Recognition of a strand edge on human U8 snoRNA-decapping enzyme

An exposed strand edge poses two chemical problems: its backbone needs hydrogen-bond partners, and the side chains around it need a complementary surface. At this site on human U8 snoRNA-decapping enzyme, the edge lies among nonpolar patches and loops that mix aromatic and charged residues. The binder is a 94-residue miniprotein. All structures here are computed, and every stated effect on binding rests on a computational score rather than an experiment.

Target sequence: MAGARRLELGEALALGSGWRHACHALLYAPDPGMLFGRIPLRYAILMQMRFDGRLGFPGGFVDTQDRSLEDGLNRELREELGEAAAAFRVERTDYRSSHVGSGPRVVAHFYAKRLTLEELLAVEAGATRAKDHGLEVLGLVRVPLYTLRDGVGGLPTFLENSFIGSAREQLLEALQDLGLLQSGSISGLKIPAHH

Starting binder sequence: GDEEVEFPLEDYRPTHGPEVFLVQVFERAQRLLRGPYPDDPFFARVRFDRASDEVEILFFEAGEPPFARLLVPLENYPEAEREAIREIAEELLR

This is the structural model for those sequences.
């Protein structure tokens, strides 16, 4: 999503009452599994596939009834992912970034929440039974952190999907900032600069 | 029973065009298989629940949890597209 402008959280919160706030979360867990018994998966990282095929993160707009960005985010996670999302909370300490885009008076806040693998598996098992399932999203997909021997299969090909909003940039920044990729695996990828 | 099928994802061949969303789902999943590992297949498991008019799709490799779990409620699609999705699901289930 070219053109998105990053803001500090304090700046974003000072934008005034005409602004709408959206919150989304990258949920991830350490994963000891091996693709084909030999390629480390390292982490399970969840994104949603939408009915139009675009990939995004769970979340949504903060309502006037929500007491904080985080209360709104956790309400949306419960609605979209089901009761398994009640086993954890995304907190201010999980905050990563805020961006404004080309849309009118919308600021998007992004969080990254580390789960246990058990918590993440429970989310995957229950998401298709969530209250809001089927309205905008069809289910969950995992981000492949591996790159196959041809240099294309796995993460490089995954990044060629269509993403909603700033989700592609949010994913790439999170993978780098949280150290979720192996050393050197980013060097061949186009990661947006935010200078 | 006959309401469910599992097959190597690389064996999927579209019978409809990419304007049908389900075709796009399988083609995107096949793109994740590009590479030098044709001997280690990814699998699709497809179940069509006729009572609820829903298609469940899992993508996975042996020995690991699915890397995608989708539930497609056909009521969310225009009638012509619903019929195409049913035809695809029934062809896969044969």
């Amino acid at each position: 999503m070219a053109g998105a402008r990053r803001l500090e959280l304090g700046e974003a919160l000072a934008l005034g009452s005409g602004w709408r706030h959206a919150c989304h979360a990258l949920l991830y867990a350490p994963d000891p599994g091996m693709l084909f018994g030999r390629i480390p998966l390292r982490y399970a990282i969840l994104m949603q596939m939408r009915f139009d095929g675009r990939l995004g993160f769970p979340g949504g707009f903060v309502d006037t009834q929500d007491r904080s960005l985080e209360d709104g985010l956790n309400r949306e996670l419960r609605e979209e992912l089901g009761e398994a999302a009640a086993a954890f909370r995304v907190e201010r300490t999980d905050y990563r970034s805020s961006h404004v885009g080309s849309g009118p008076r919308v600021v998007a806040h992004f969080y990254a929440k580390r789960l246990t693998l058990e918590e993440l598996l429970a989310v995957e098992a229950g998401a298709t039974r969530a209250k809001d399932h089927g309205l905008e999203v069809l289910g969950l997909v995992r981000v492949p952190l591996y790159t196959l021997r041809d240099g294309v299969g796995g993460l490089p090909t995954f990044l060629e999907n269509s993403f909603i909003g700033s989700a592609r940039e949010q994913l790439l920044e999170a993978l780098q900032d949280l150290g979720l990729l192996q050393s050197g695996s980013i060097s061949g990828l186009k990661i947006p600069a935010h200078h | 029973g006959d309401e469910e099928v599992e097959f190597p994802l690389e064996d999927y061949r579209p019978t409809h065009g990419p304007e049908v969303f389900l075709v796009q789902v399988f083609e995107r999943a096949q793109r994740l298989l590009r590479g030098p590992y044709p001997d280690d297949p990814f699998f699709a498991r497809v179940r069509f629940d006729r009572a609820s008019d829903e298609v469940e799709i899992l993508f996975f490799e042996a020995g690991e949890p699915p890397f995608a779990r989708l539930l497609v409620p056909l009521e969310n699609y225009p009638e012509a597209e619903r019929e195409a999705i049913r035809e695809i699901a029934e062809e896969l289930l044969r």

Binder strand 4 pairs through the backbones of F67, R69 and L71 with target R142, L140 and L138. Binder helix 1 lies against target F51, G53 and F158, while binder loops surround target L35 and F36. Mutations always refer to the binder. Each variant is made from and compared with the reference, the best design so far, which is initially the starting sequence.

Y37E/L70F/Y77F alters Y37, which rests on target F36, R38 and L148; L70, on target M49, L138 and G139; and Y77, which grazes target F51 and L138. The variant scores far below the reference. E37 forms a salt bridge with target R149 and both phenylalanines add packing, but binder F21 leaves target F51 and D52, and binder R28 loses its hydrogen bond to target G53. Disturbance of helix 1 may outweigh the gains, though no single mutation can be blamed.

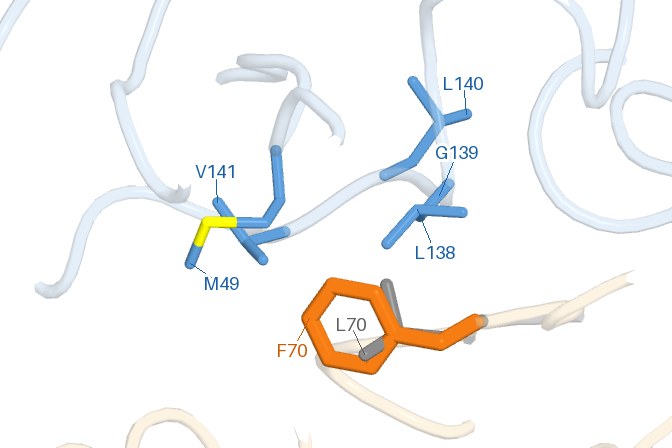
L70F is shown with the old side chain in gray, the new one in orange, and target M49, L138, G139 and V141 in blue. These views use one predicted model apiece and draw its polar contacts as dashes; only those that persist from model to model count as bonds in the text.

D40L/R69L replaces D40, which touches target F36 and pairs with target R38, and R69, whose side chain lies on target T128. The pair is predicted to impair binding severely. No reliable bound arrangement emerges, so contacts cannot explain the loss.

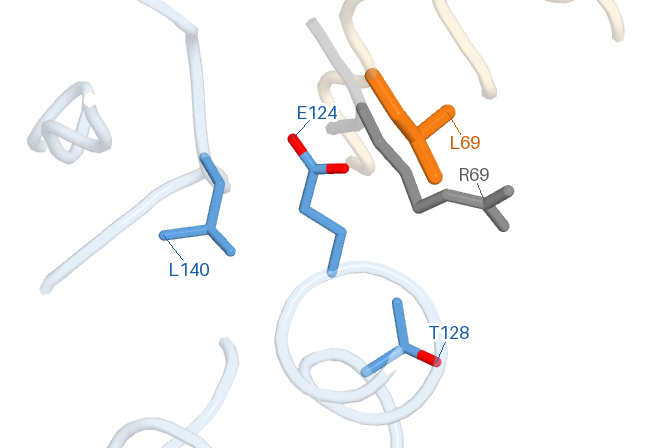
R69L is shown with target E124, T128 and L140.

In R28N/G35A/L70F, the L70 substitution joins changes to R28, hydrogen-bonded to the backbone of target G53, and G35, at the fringe of target L148 and D150. Predicted affinity is essentially unchanged. N28 and A35 make only glancing contacts, while F70 reaches target V141. Added packing may offset the lost hydrogen bond.

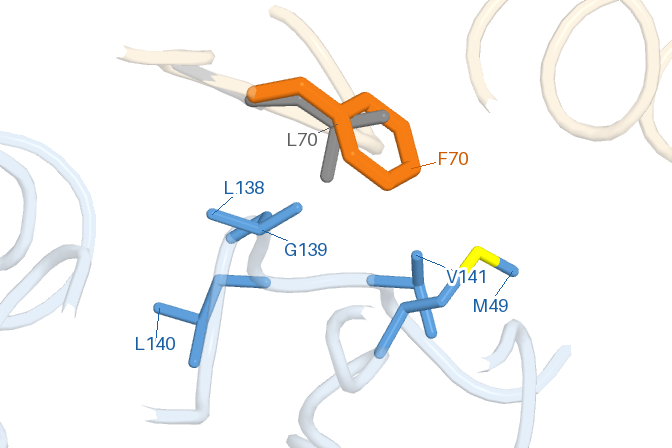
L70F is shown among target M49, G139 and V141.

R28N/E64R/L70F combines the same mutations at 28 and 70 with charge reversal at E64, which sits near target D31 and hydrogen-bonds to the backbone of target M34. It scores about level with the reference. R64 forms a salt bridge with target D31 but approaches target R142, plausibly exchanging one repulsion for another.

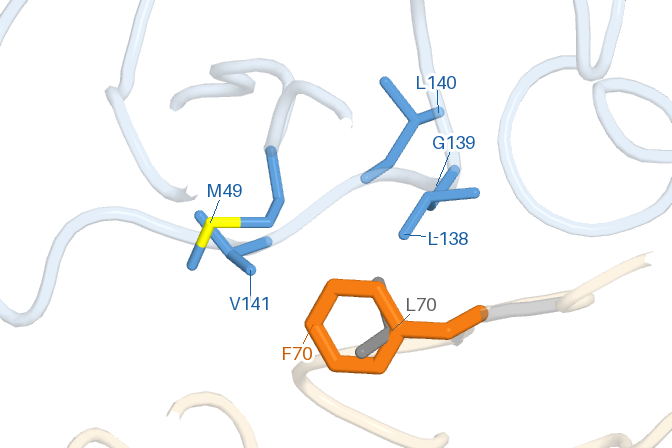
L70F is shown beside target M49 and L138 through V141.

Q24R/G35P/F67L changes Q24, which has no persistent contact, the marginal G35, and F67, whose ring lies against target R142. This variant is predicted to stabilize the complex and becomes the reference. L67 retains the backbone pairing, and neither R24 nor P35 steadily touches the target. Beside the new proline, however, binder R34 now pairs with target D150 and binder P36 meets target F36. Proline may favor a useful loop shape, but its contribution is not isolated.

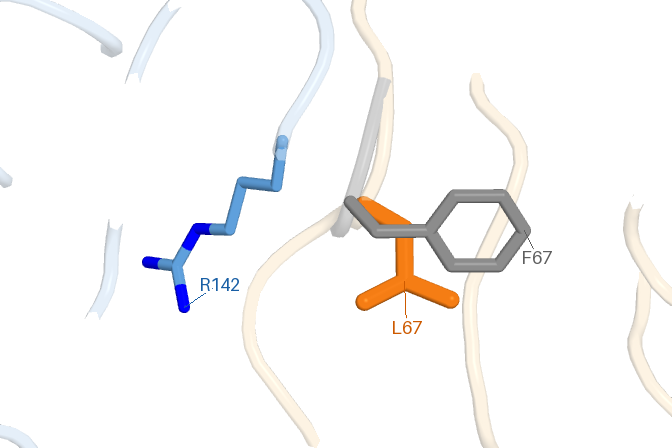
F67L is shown with target R142.

R28F removes an arginine that contacts target M49 and G53 and donates a hydrogen bond to the latter's backbone. Predicted affinity increases slightly, and the mutation is carried forward. The ring settles against target F158 and N161, suggesting that nonpolar packing here can repay the loss of a polar bond.

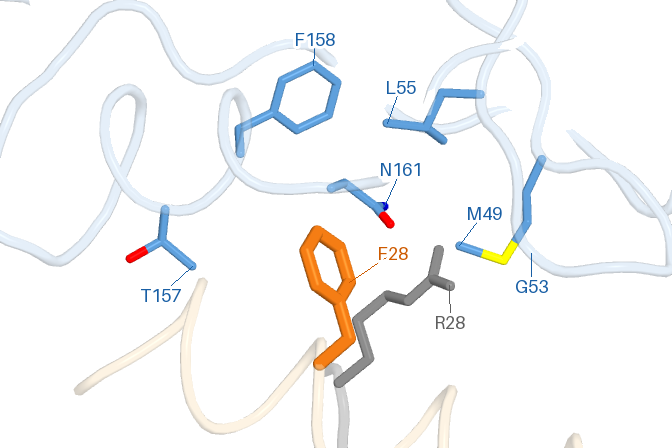
R28F is shown with target M49, G53, L55, F158 and N161.

R31T/P66Q/R69S alters R31, which brushes target T157; P66, loosely touching target E124 and R142; and R69, resting on target T128. The variant is predicted to destabilize the complex greatly. S69 keeps the backbone bond to target L140 but loses the side-chain packing, and binder P65 leaves target L121. Q66 adds a hydrogen bond to target R142. Strand pairing may be insufficient without supporting side chains, although these effects cannot be separated.

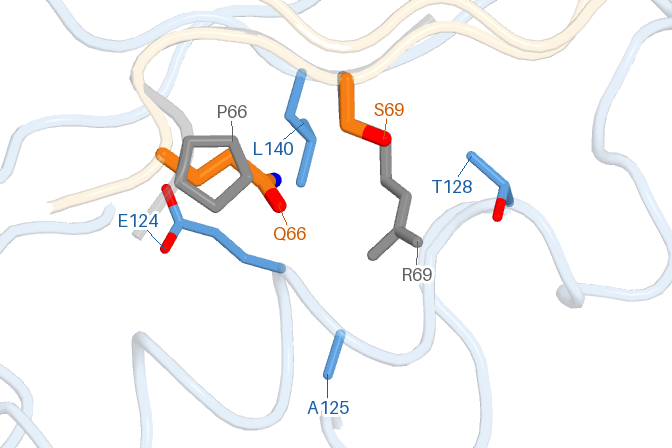
R69S and P66Q are shown with target E124, A125, T128 and L140.

D40R/L71F/P73K changes D40, the partner of target R38; L71, which lies on target T128 and H133; and P73, against target G134. Little changes in predicted binding. The salt bridge and a hydrogen bond to target H133 disappear, yet all three positions retain their packing partners, which may explain the tolerance.

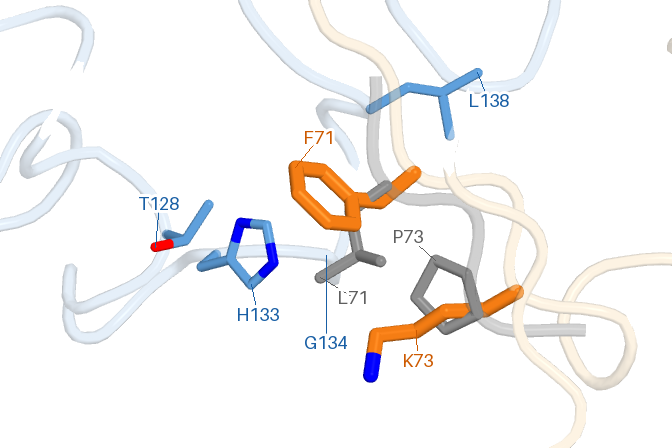
L71F and P73K are shown with target T128, H133, G134 and L138.

A62P replaces a loop alanine with no lasting target contact. The variant scores about the same as the reference. P62 only skims target F36. Binder Y37 gains a hydrogen bond to target R38 as binder D40 loses its salt bridge there, perhaps an even trade.

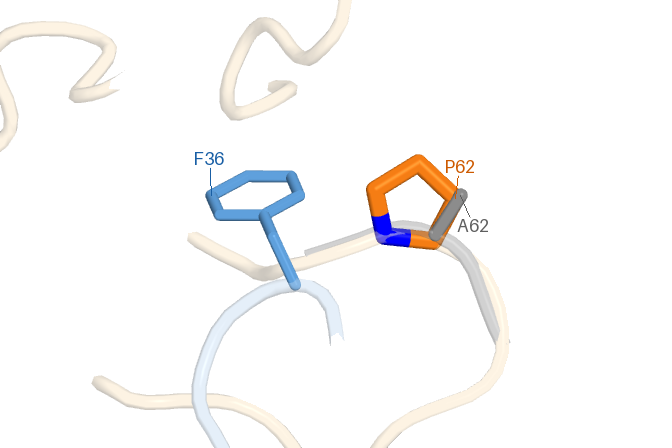
A62P is shown with target F36.

R24Q/L32I alters R24, in light contact with target D52, and L32, seated on target G154, T157 and F158. Predicted affinity holds steady. I32 keeps those partners and adds a backbone hydrogen bond to target G154, while Q24 remains peripheral. The two aliphatic isomers appear to serve similarly.

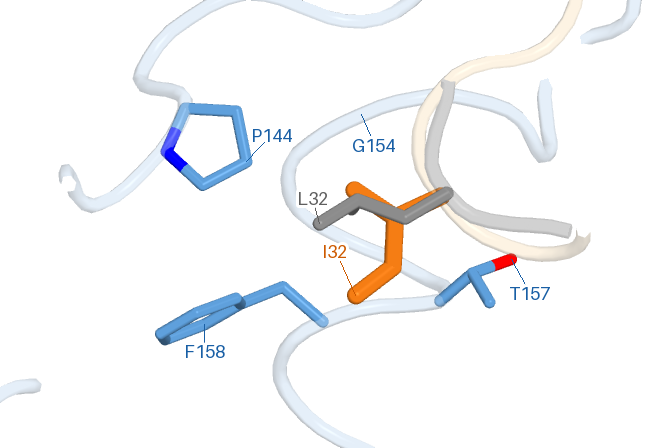
L32I is shown with target P144, G154, T157 and F158.

P65D/L71W/P73L replaces the prolines lying on target L121 and G134, together with the leucine on target T128 and H133. Predicted affinity decreases. W71 extends to target A127 and G139, but L73 scarcely reaches target G134, and binder F21 and F28 lose target F51 and F158, respectively. The bulky indole may shift the binder, or a carboxylate beside target L121 may be costly to desolvate.

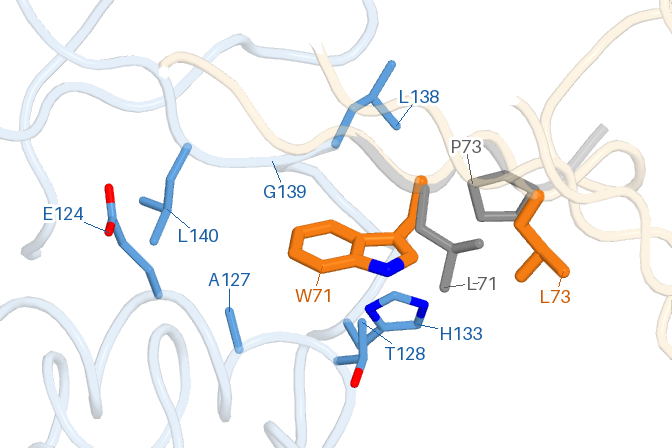
L71W and P73L are shown with target A127, T128, H133 and G139.

Y37D removes a ring that, in this reference, leans on target R38 and R149. The predicted stability of the complex is about the same. D37 makes only slight contact with target R38, so the tyrosine's packing seems to contribute little net benefit.

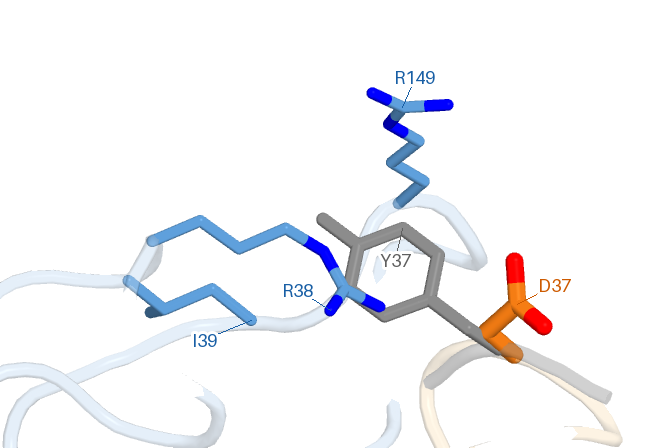
Y37D is shown with target R38, I39 and R149.

L32N/L70F replaces two leucines, one on target G154, T157 and F158, the other on target M49, L138 and G139. The pair is predicted to improve binding and gives the new reference. N32 stays against target F158 and hydrogen-bonds to target N161, while F70 covers target M49 and G139. Binder F21 gains target M49, binder F28 gains target L55, and binder R24 bonds to the backbone of target F51. Earlier variants containing L70F bring no predicted gain, so the benefit may arise from the amide or from how both mutations fit the altered helix.

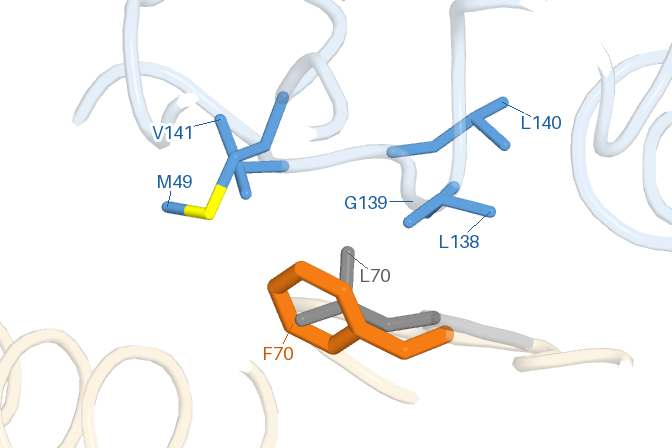
L70F is shown with target M49, L138, G139, L140 and V141.

F21T/Y37E/R69W changes F21, on target M49, F51 and L138; Y37, on target F36, R38 and I39; and R69, now touching and hydrogen-bonded to target E124. The variant scores on a par with the reference, which is retained. T21 keeps only target L138 and E37 makes little contact, but W69 spreads over target E124, L140 and R142. Its broad ring may compensate for the packing lost elsewhere.

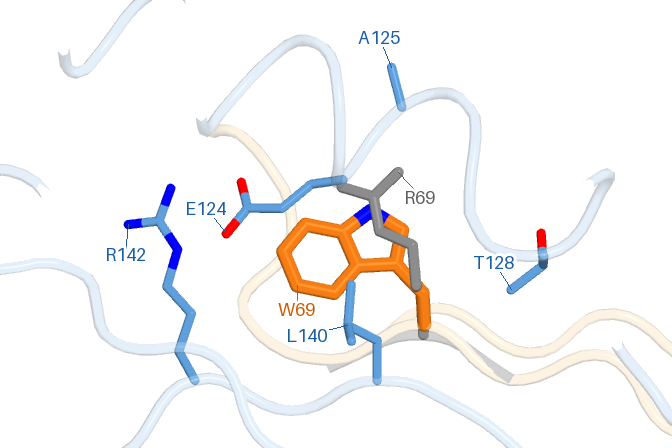
R69W is shown with target E124, T128, L140 and R142.

The best design overall carries Q24R/R28F/L32N/G35P/F67L/L70F and scores far above the starting binder.

Final binder sequence: GDEEVEFPLEDYRPTHGPEVFLVRVFEFAQRNLRPPYPDDPFFARVRFDRASDEVEILFFEAGEPPLARFLVPLENYPEAEREAIREIAEELLR

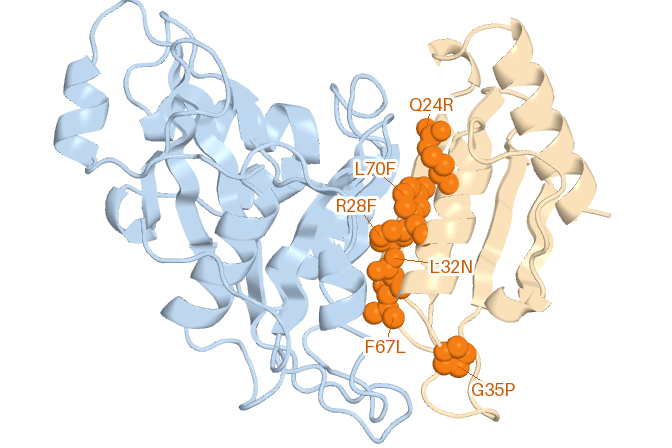
The final complex is shown with the target in pale blue, the binder in pale orange, and side chains that differ from the start as orange spheres.

The predictions favor a binder that pairs the backbones of positions 67, 69 and 71 with the target's strand edge and supports them with side-chain packing. Leucine suffices at 67, and leucine or phenylalanine fits at 71. Position 69 appears to need reach toward the target helix around E124: arginine or tryptophan is accommodated, whereas both variants with a shorter residue score far lower, albeit alongside other mutations.

The best model sets phenylalanines at binder positions 21, 28 and 70 around target M49, and an asparagine at 32 that touches target F158 while bonding to target N161. It also has proline at 35, with nearby loop residues covering target F36. Binder positions 37 and 62 seem more permissive. The predictions argue against shortening residue 69, against combining tryptophan at 71 with loss of the prolines at 65 and 73, and against accepting new local contacts that cost helix 1 its hold on the target.